The target was Profilin-5: MSWQAYVDDHLLCDIEGQHLSAAAIVGHDGSVWAQSENFPELKPEEVAGMIKDFDEPGTLAPTGLFVGGTKYMVIQGEPGVVIRGKKGTGGITIKKTGMSLIIGIYDEPMTPGQCNMVVERLGDYLIEQGF

The starting binder was a nanobody, numbered here sequentially along its chain: QVQLVESGGGLVQAGGSLRLSCAASGFTVSENLMGWYRQAPGKQRELVAAISLSGGTKYADFVKGRFTISRGNAKNTVYLQMNSLSVEDTAVYYCATAGQDEETKPLPMYWGQGTQVTVSS

Backbone model:
């Protein structure tokens, strides 16, 4: 078993003929557990900003969500649980678990709903186990 | 085949200490998310402590700094050092890991058989 397999088989898997453009699983301190080859390099302040918004929902909306220096407009998420962002015809979903952030980036023709489903089902599995 | 074998449980006086061990085979402990759980009679199984691949740790609120999860790479083993034990800590303690399995079970947990911890007053 390896954590790279969670990215490769459960995040980058085929969903109705579509795939995430990039995906990662990271610790709350920003340490990478696994990532796709093309996943952008996260900056420590970007991860800290995500965690702050999970703790105090709405803190990213005024300034935007930054991932690898790319800015996403914050859209309707789930306070304390899911942050969602939009950039052009693509976007990002970030799901918080007790020990990790599950991150999926998509571009059209993948829909926001397909990205949410893929990212959140892995996050929900970990949460159910107490992680 | 994934196997987890707990040991180190037993009878201990309140205020005492125990060290639980979980020997793993079929996978590498340091590459996986590992957890200690417990189940007291009539209660639901609950997380006690977890350690991530990168060494980050999480503890249940009831631990209150008394327990420490760690791992030994050379022995492919996870440990739970339990100090300042009280009667409320009496339970069967289980080692577990999240895994990827066959197509019929998308993301199963793998569990050990458990080790009994009994704290007497």
């Amino acid at each position: 078993m390896s954590w790279q397999a969670y990215v490769d088989d459960h995040l980058l898997c085929d969903i109705e003929g579509q795939h995430l453009s990039a995906a990662a699983i990271v610790g709350h301190d920003g340490s990478v557990w696994a990532q796709s080859e093309n996943f952008p390099e996260l900056k420590p302040e970007e991860v800290a900003g995500m965690i702050k918004d999970f703790d105090e929902p709405g803190t990213l909306a005024p300034t935007g969500l930054f991932v690898g220096g790319t800015k996403y407009m914050v859209i309707q998420g789930e306070p304390g649980v899911v942050i969602r962002g939009k950039k052009g015809t693509g976007g990002i979903t970030i799901k918080k678990t007790g020990m990790s952030l599950i991150i999926g980036i998509y571009d059209e023709p993948m829909t926001p709903g397909q990205c949410n489903m893929v990212v959140e089902r892995l996050g929900d599995y970990l949460i159910e186990q107490g992680f | 085949q994934v196997q987890l074998v707990e040991s180190g449980g037993g009878l201990v006086q309140a205020g005492g200490s125990l060290r639980l061990s979980c020997a793993a085979s079929g996978f590498t402990v340091s590459e996986n998310l590992m957890g200690w759980y417990r189940q007291a009679p009539g209660k639901q199984r609950e997380l006690v402590a977890a350690i991530s691949l990168s060494g980050g740790t999480k503890y249940a609120d009831f631990v209150k700094g008394r327990f420490t999860i760690s791992r030994g790479n050379a022995k492919n083993t996870v440990y739970l050092q339990m100090n300042s034990l009280s009667v409320e800590d009496t339970a069967v303690y289980y080692c577990a890991t999240a895994g990827q399995d066959e197509e019929t079970k998308p993301l199963p947990m793998y569990w050990g058989q458990g080790t009994q911890v009994t704290v007497s007053s």

All structures and binding effects below came from computation, not from experiment.

The first step made two edits in the binder's CDR2, T57M and K58S. Thr57 only grazed target Met99, whereas Lys58 lay against it and hydrogen-bonded to the backbone of target Gly130. Bearing these substitutions, the binder was predicted to bind far less strongly, and the starting design remained the current lead. The variant could not be placed reliably on the target. Losing the lysine's contacts was a plausible cause, though neither edit was tested alone.

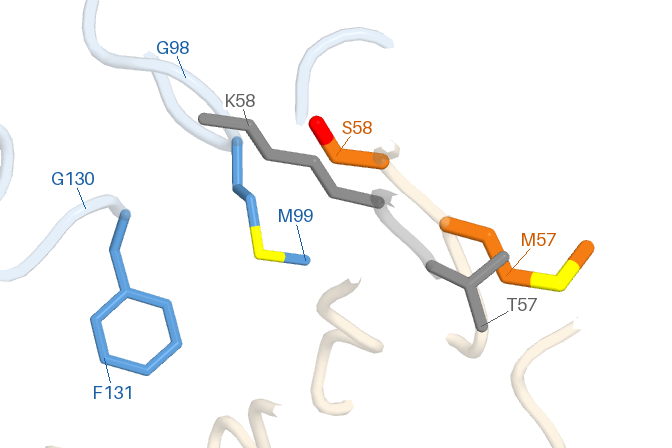
K58S and T57M near target Met99 and Gly130, with old side chains in gray, new ones in orange and target residues in blue. Dashes in these pictures mark polar contacts in a single prediction; a bond that most other predictions lack is treated as absent in the text.

The second step, Q100E, changed a CDR3 glutamine that rested against target Asp9 and hydrogen-bonded to it. Modelling suggested much poorer binding, and the edit was dropped. No dependable binding geometry emerged, but glutamate would have replaced a hydrogen-bond donor with a negative charge beside the aspartate, making repulsion a likely cause.

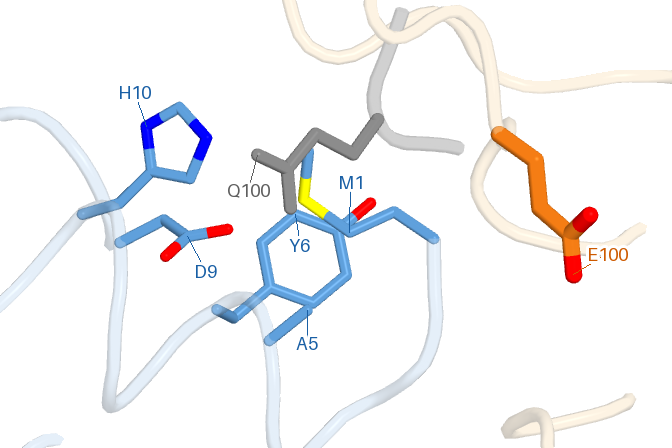
Q100E beside target Tyr6, Asp9 and His10.

The third step combined A50G, S52D and S54R in CDR2. Ala50 sat against target Met99 and Phe131, Ser52 touched target Trp33, and Ser54 hydrogen-bonded to target Ser31 and Trp33. For this variant, the predicted strength of binding shrank sharply, and the current lead stood. Its placement was uncertain. Removing a methyl group from a nonpolar contact could have been costly, as could bringing charged groups up to the tryptophan.

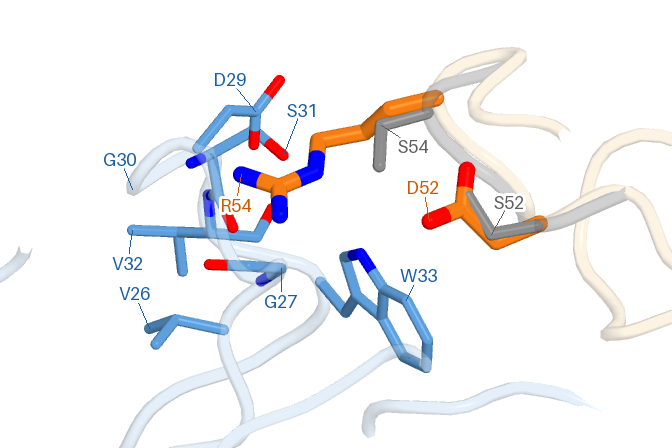
S54R and S52D, overlaid on the earlier design's pose, near target Asp29, Ser31 and Trp33.

The fourth step joined S52A in CDR2 with G99E and Q100L in CDR3. Ser52 touched target Trp33, the backbone of Gly99 hydrogen-bonded to target Tyr6, and Gln100 bonded to target Asp9. Under these edits, computed binding was far worse, and the set was discarded. There was no trustworthy complex to inspect. A glutamate in place of glycine may have crowded the backbone bond, but its share of the loss could not be separated out.

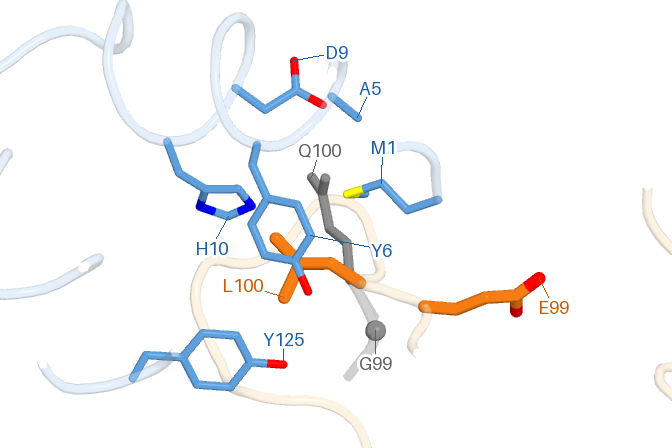
Q100L and G99E near target Tyr6 and Asp9.

The fifth step paired L53P with Q100E. Leu53 in CDR2 lay against target Trp3 and Trp33, while Gln100 engaged target Asp9. The predicted change in binding was a decrease, so neither edit was kept. Pro53 still met both tryptophans, but Glu100 held its charge close to that of Asp9. This supported the repulsion inferred for Q100E alone.

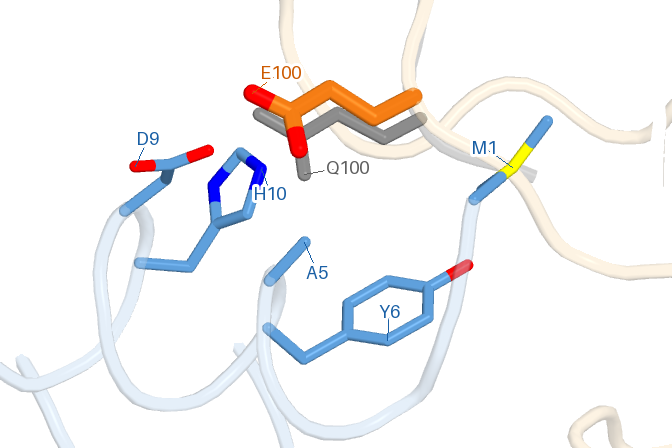
Q100E with target Ala5, Tyr6 and Asp9.

The sixth step combined G56S in CDR2 with Q100L. Gly56 skimmed target Met99, and Gln100 still had its hydrogen bond to target Asp9. This variant's modelled binding outperformed that of the current lead, and both edits were carried forward. Ser56 remained at the fringe of Met99, while Leu100 gave up Asp9 for target Met1. Binder Leu33 gained contact with target Trp33, and binder Ser54 moved a hydrogen bond from Trp33 to target Asp29. Nonpolar packing may have suited position 100, although the gain belonged to the pair. In hindsight, Q100L alone was unlikely to explain the fourth step.

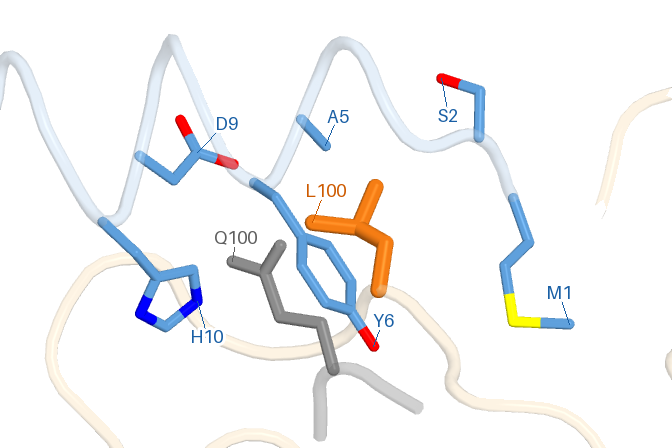
Q100L among target Met1, Ala5, Tyr6 and Asp9.

The seventh step, P108V, replaced a CDR3 proline that made only glancing contact with target Tyr6 and Tyr125. With this substitution, the binder was predicted to bind far more strongly, and it became the current lead. The backbone of Val108 now hydrogen-bonded to Tyr125, while that of binder Leu107 ceased to. Proline restricts the backbone and lacks an amide hydrogen, so removing it probably let the loop settle more favorably against the target helix.

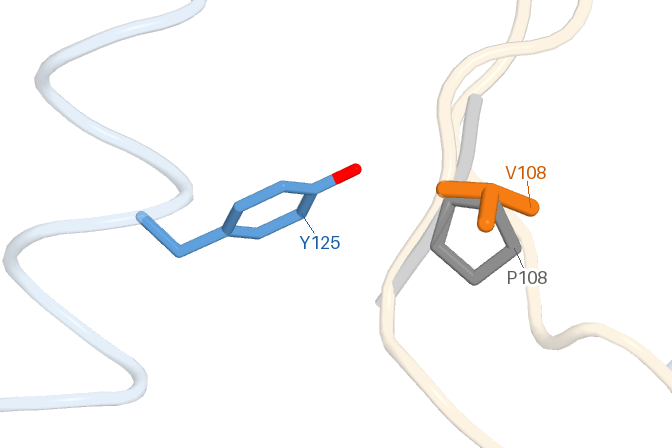
P108V beside target Tyr125.

The eighth step, T97V, exchanged a hydroxyl for a methyl group on a CDR3 residue that brushed target Met1. The calculation suggested poorer binding, and threonine was retained. Val97 made fuller contact with Met1, and binder Met109 gained a backbone hydrogen bond to target Tyr125. However, a hydrogen bond that binder Ser56 had by then formed with target Asp29 disappeared. A small shift of the whole interface may have outweighed the local gains.

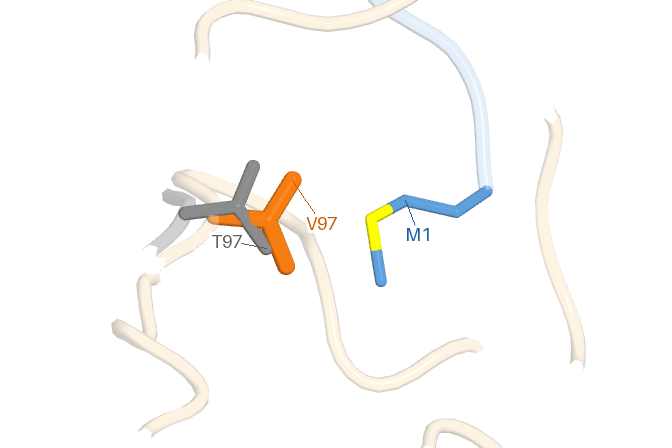
T97V beside target Met1.

The ninth step introduced E103R, K105R and P106A in CDR3. Glu103 had no lasting contact with the target, and Pro106 just reached target His10. Lys105 formed a salt bridge with target Asp9 and a backbone hydrogen bond to His10. For this variant, the expected strength of binding grew, and all three edits entered the current lead. The contacts did not explain why: Arg105 reproduced those of lysine, and the other positions gained none. A more positive loop near Asp9, or a freer backbone, might have helped.

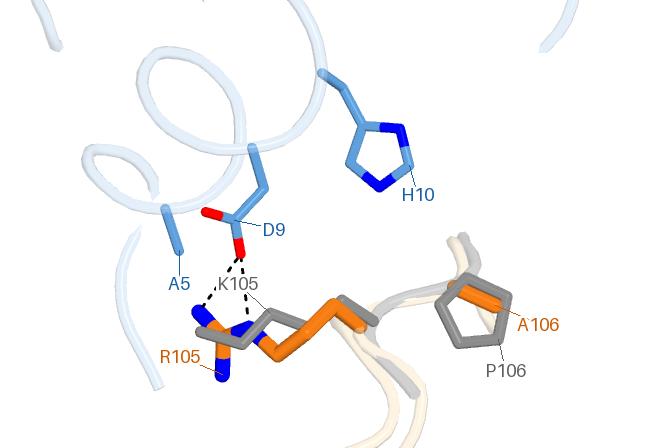
K105R and P106A near target Asp9 and His10.

The tenth step paired G35S in CDR1 with I51T in CDR2. Gly35 lay at the edge of target Phe131, and Ile51 at the edge of target Met99. Under these edits, predicted binding was worse, and both were set aside. Ser35 pressed against Phe131 and Thr51 stayed peripheral, while binder Leu33 lost contact with Met99. The added hydroxyl groups may have unsettled the packing around this nonpolar patch.

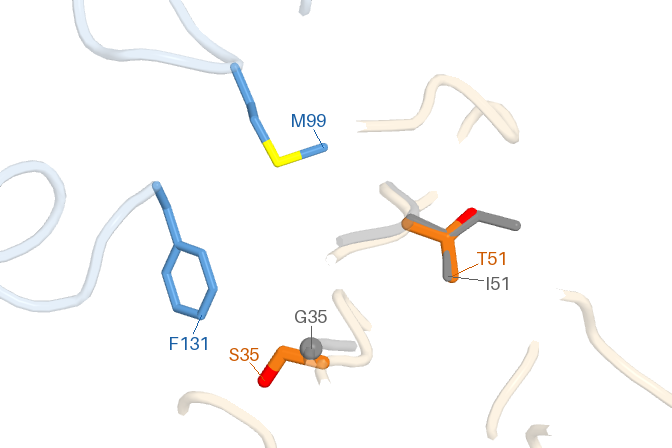
G35S and I51T near target Met99 and Phe131.

The eleventh step, L107M, altered a CDR3 leucine nestled among target Tyr6, His10, Leu122 and Tyr125. The computed change in binding was negligible, and leucine stayed. Met107 kept these neighbors except Leu122, and binder Leu100 picked up His10. The site apparently accepted another hydrophobic side chain of similar size.

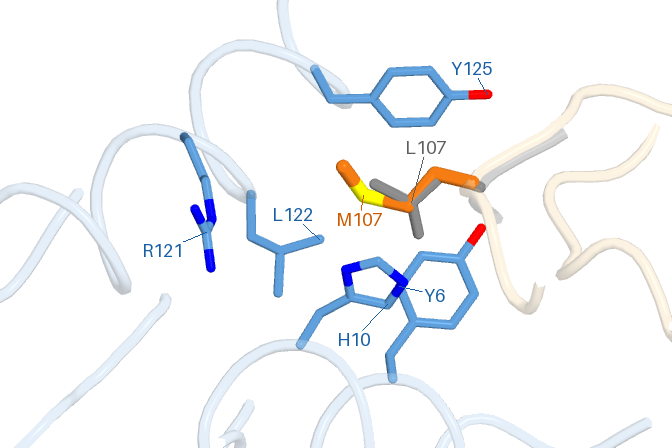
L107M among target Tyr6, His10, Leu122 and Tyr125.

The twelfth step combined E31F in CDR1 with S56T in CDR2. Glu31 scarcely reached target Trp3, and Ser56 hydrogen-bonded to target Asp29. The variant's predicted binding roughly paralleled that of the current lead, which was retained. Phe31 remained marginal to Trp3, and Thr56 touched Asp29 without the hydrogen bond. Either both positions were tolerant or their effects offset each other.

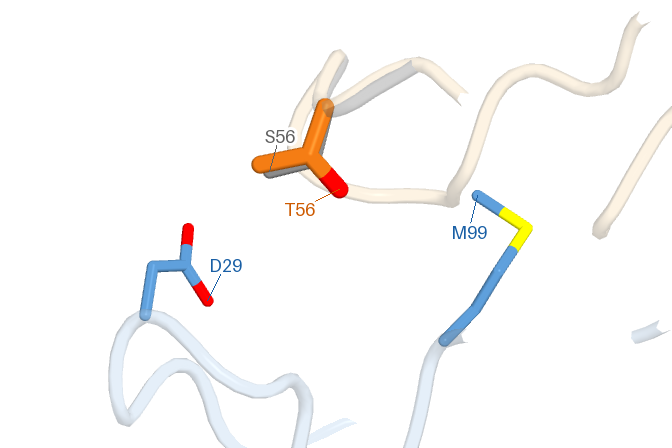
S56T near target Asp29 and Met99.

The thirteenth step, L33F, enlarged a CDR1 residue that contacted target Trp3, Trp33, Met99 and Phe131. Bearing phenylalanine, the binder was predicted to bind far less strongly, and the edit was rejected. Phe33 no longer met target Trp33, and binder Ala50 lost contact with Met99. The rigid ring probably fitted poorly into a space that branched leucine filled well, even though both are hydrophobic.

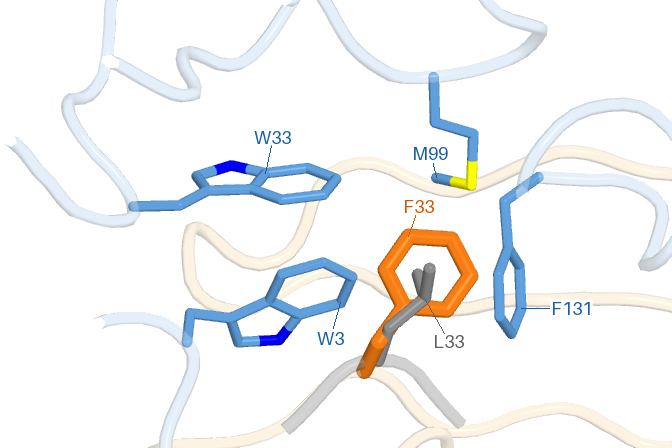
L33F among target Trp3, Trp33, Met99 and Phe131.

The fourteenth step made one edit in each CDR: L33M, K58I and L100A. Leu33 occupied the same hydrophobic site, Lys58 lay along target Gly98 and Met99 while bonding to the Gly130 backbone, and Leu100 now rested on target Ala5 and Tyr6. Modelling pointed to poorer binding, so the current lead stood. Met33 preserved leucine's contacts, and binder Ala98 gained one with target Phe131. However, Ile58 kept only Met99, and Ala100 hardly reached the target. The shorter side chains at 58 and 100 were therefore the likelier causes.

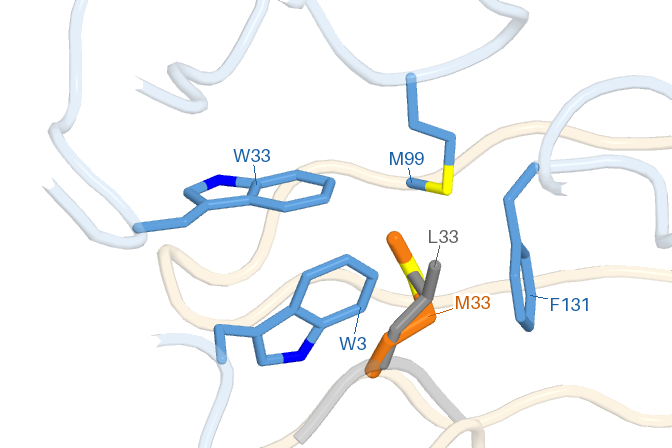
L33M among target Trp3, Trp33, Met99 and Phe131.

The fifteenth step paired S52V in CDR2 with A98F in CDR3. Ser52 touched target Trp33, and Ala98 touched target Trp3. For this variant, the predicted strength of binding fell steeply, and neither edit was kept. Val52 added target Met99, and Phe98 spread from Trp3 to target Tyr6, Tyr125, Leu126, Gln129 and Phe131. Binder framework residues Tyr37 and Leu47 also reached Phe131, but binder Met109 lost it, and binder Leu33 lost Met99. The extra bulk seemed to create contacts at the expense of the existing fit.

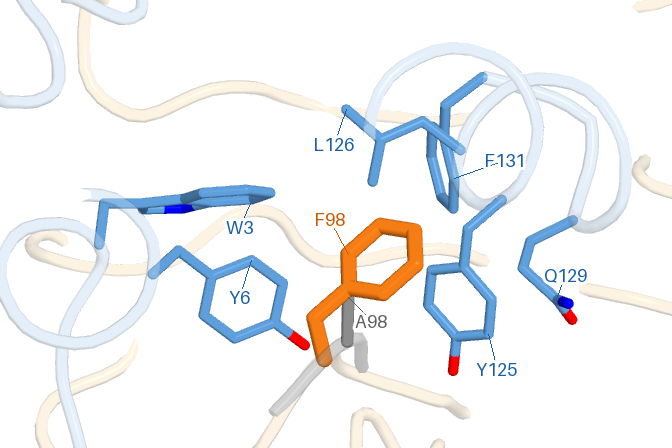
A98F among target Trp3, Tyr6, Tyr125, Leu126, Gln129 and Phe131.

The sixteenth step combined G35M in CDR1 with L107K in CDR3. Gly35 bordered target Phe131, and Leu107 sat among target Tyr6, His10, Leu122 and Tyr125. Under these edits, computed binding was far worse, and the current lead was unchanged. No reliable arrangement of the complex was found. Burying a charge in leucine's site or forcing a long side chain into glycine's place could each have been responsible.

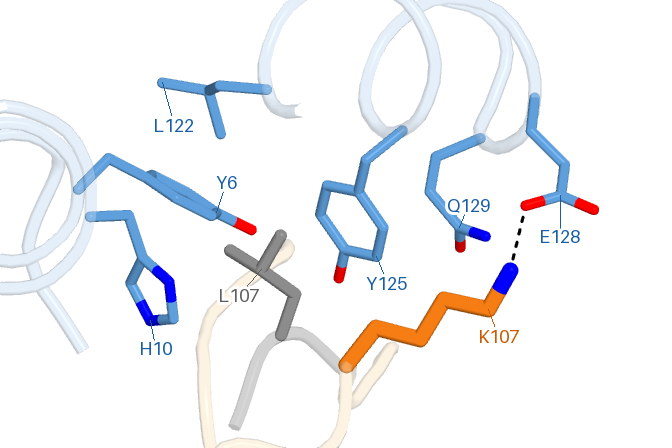
L107K near target Tyr6, His10, Leu122 and Tyr125.

The best design overall came from the ninth step and carried G56S, Q100L, E103R, K105R, P106A and P108V. It was predicted to bind far better than the starting nanobody, through a confidently modelled interface.

Its sequence was: QVQLVESGGGLVQAGGSLRLSCAASGFTVSENLMGWYRQAPGKQRELVAAISLSGSTKYADFVKGRFTISRGNAKNTVYLQMNSLSVEDTAVYYCATAGLDERTRALVMYWGQGTQVTVSS

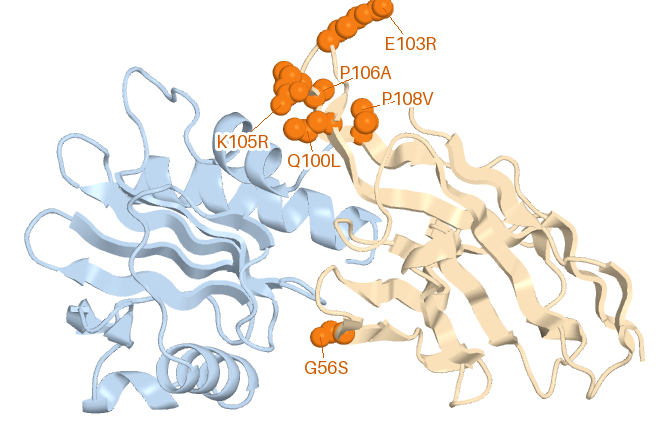
The final complex, with the target in pale blue, the binder in pale orange and side chains that differ from the start as orange spheres.

Taken together, the predictions favored hydrophobic side chains of moderate size at the center of the interface. Binder Leu33, supported by Ala50 and Leu53, covered the patch formed by target Trp3, Trp33, Met99 and Phe131. Leucine or methionine at binder position 107 fitted between target Tyr6, His10 and Tyr125, and binder Leu100 covered target Ala5 and Tyr6. Polar contacts surrounded these sites: binder Ser54 and Ser56 bonded to target Asp29, binder Arg105 paired with target Asp9, and binder Tyr37 and Lys58 reached the backbones of target Gln129 and Gly130, respectively. The clearest gain from a single edit came from valine in place of proline at 108, perhaps through loop shape, since its backbone bond was absent from the final model.

The predictions disfavored a negative charge at binder position 100, phenylalanine at 33 and valine at 97. With less certainty, because the edits came in groups, they also argued against enlarging the small residues at 35, 52, 98 and 99, replacing Lys58, or placing a charge at 107.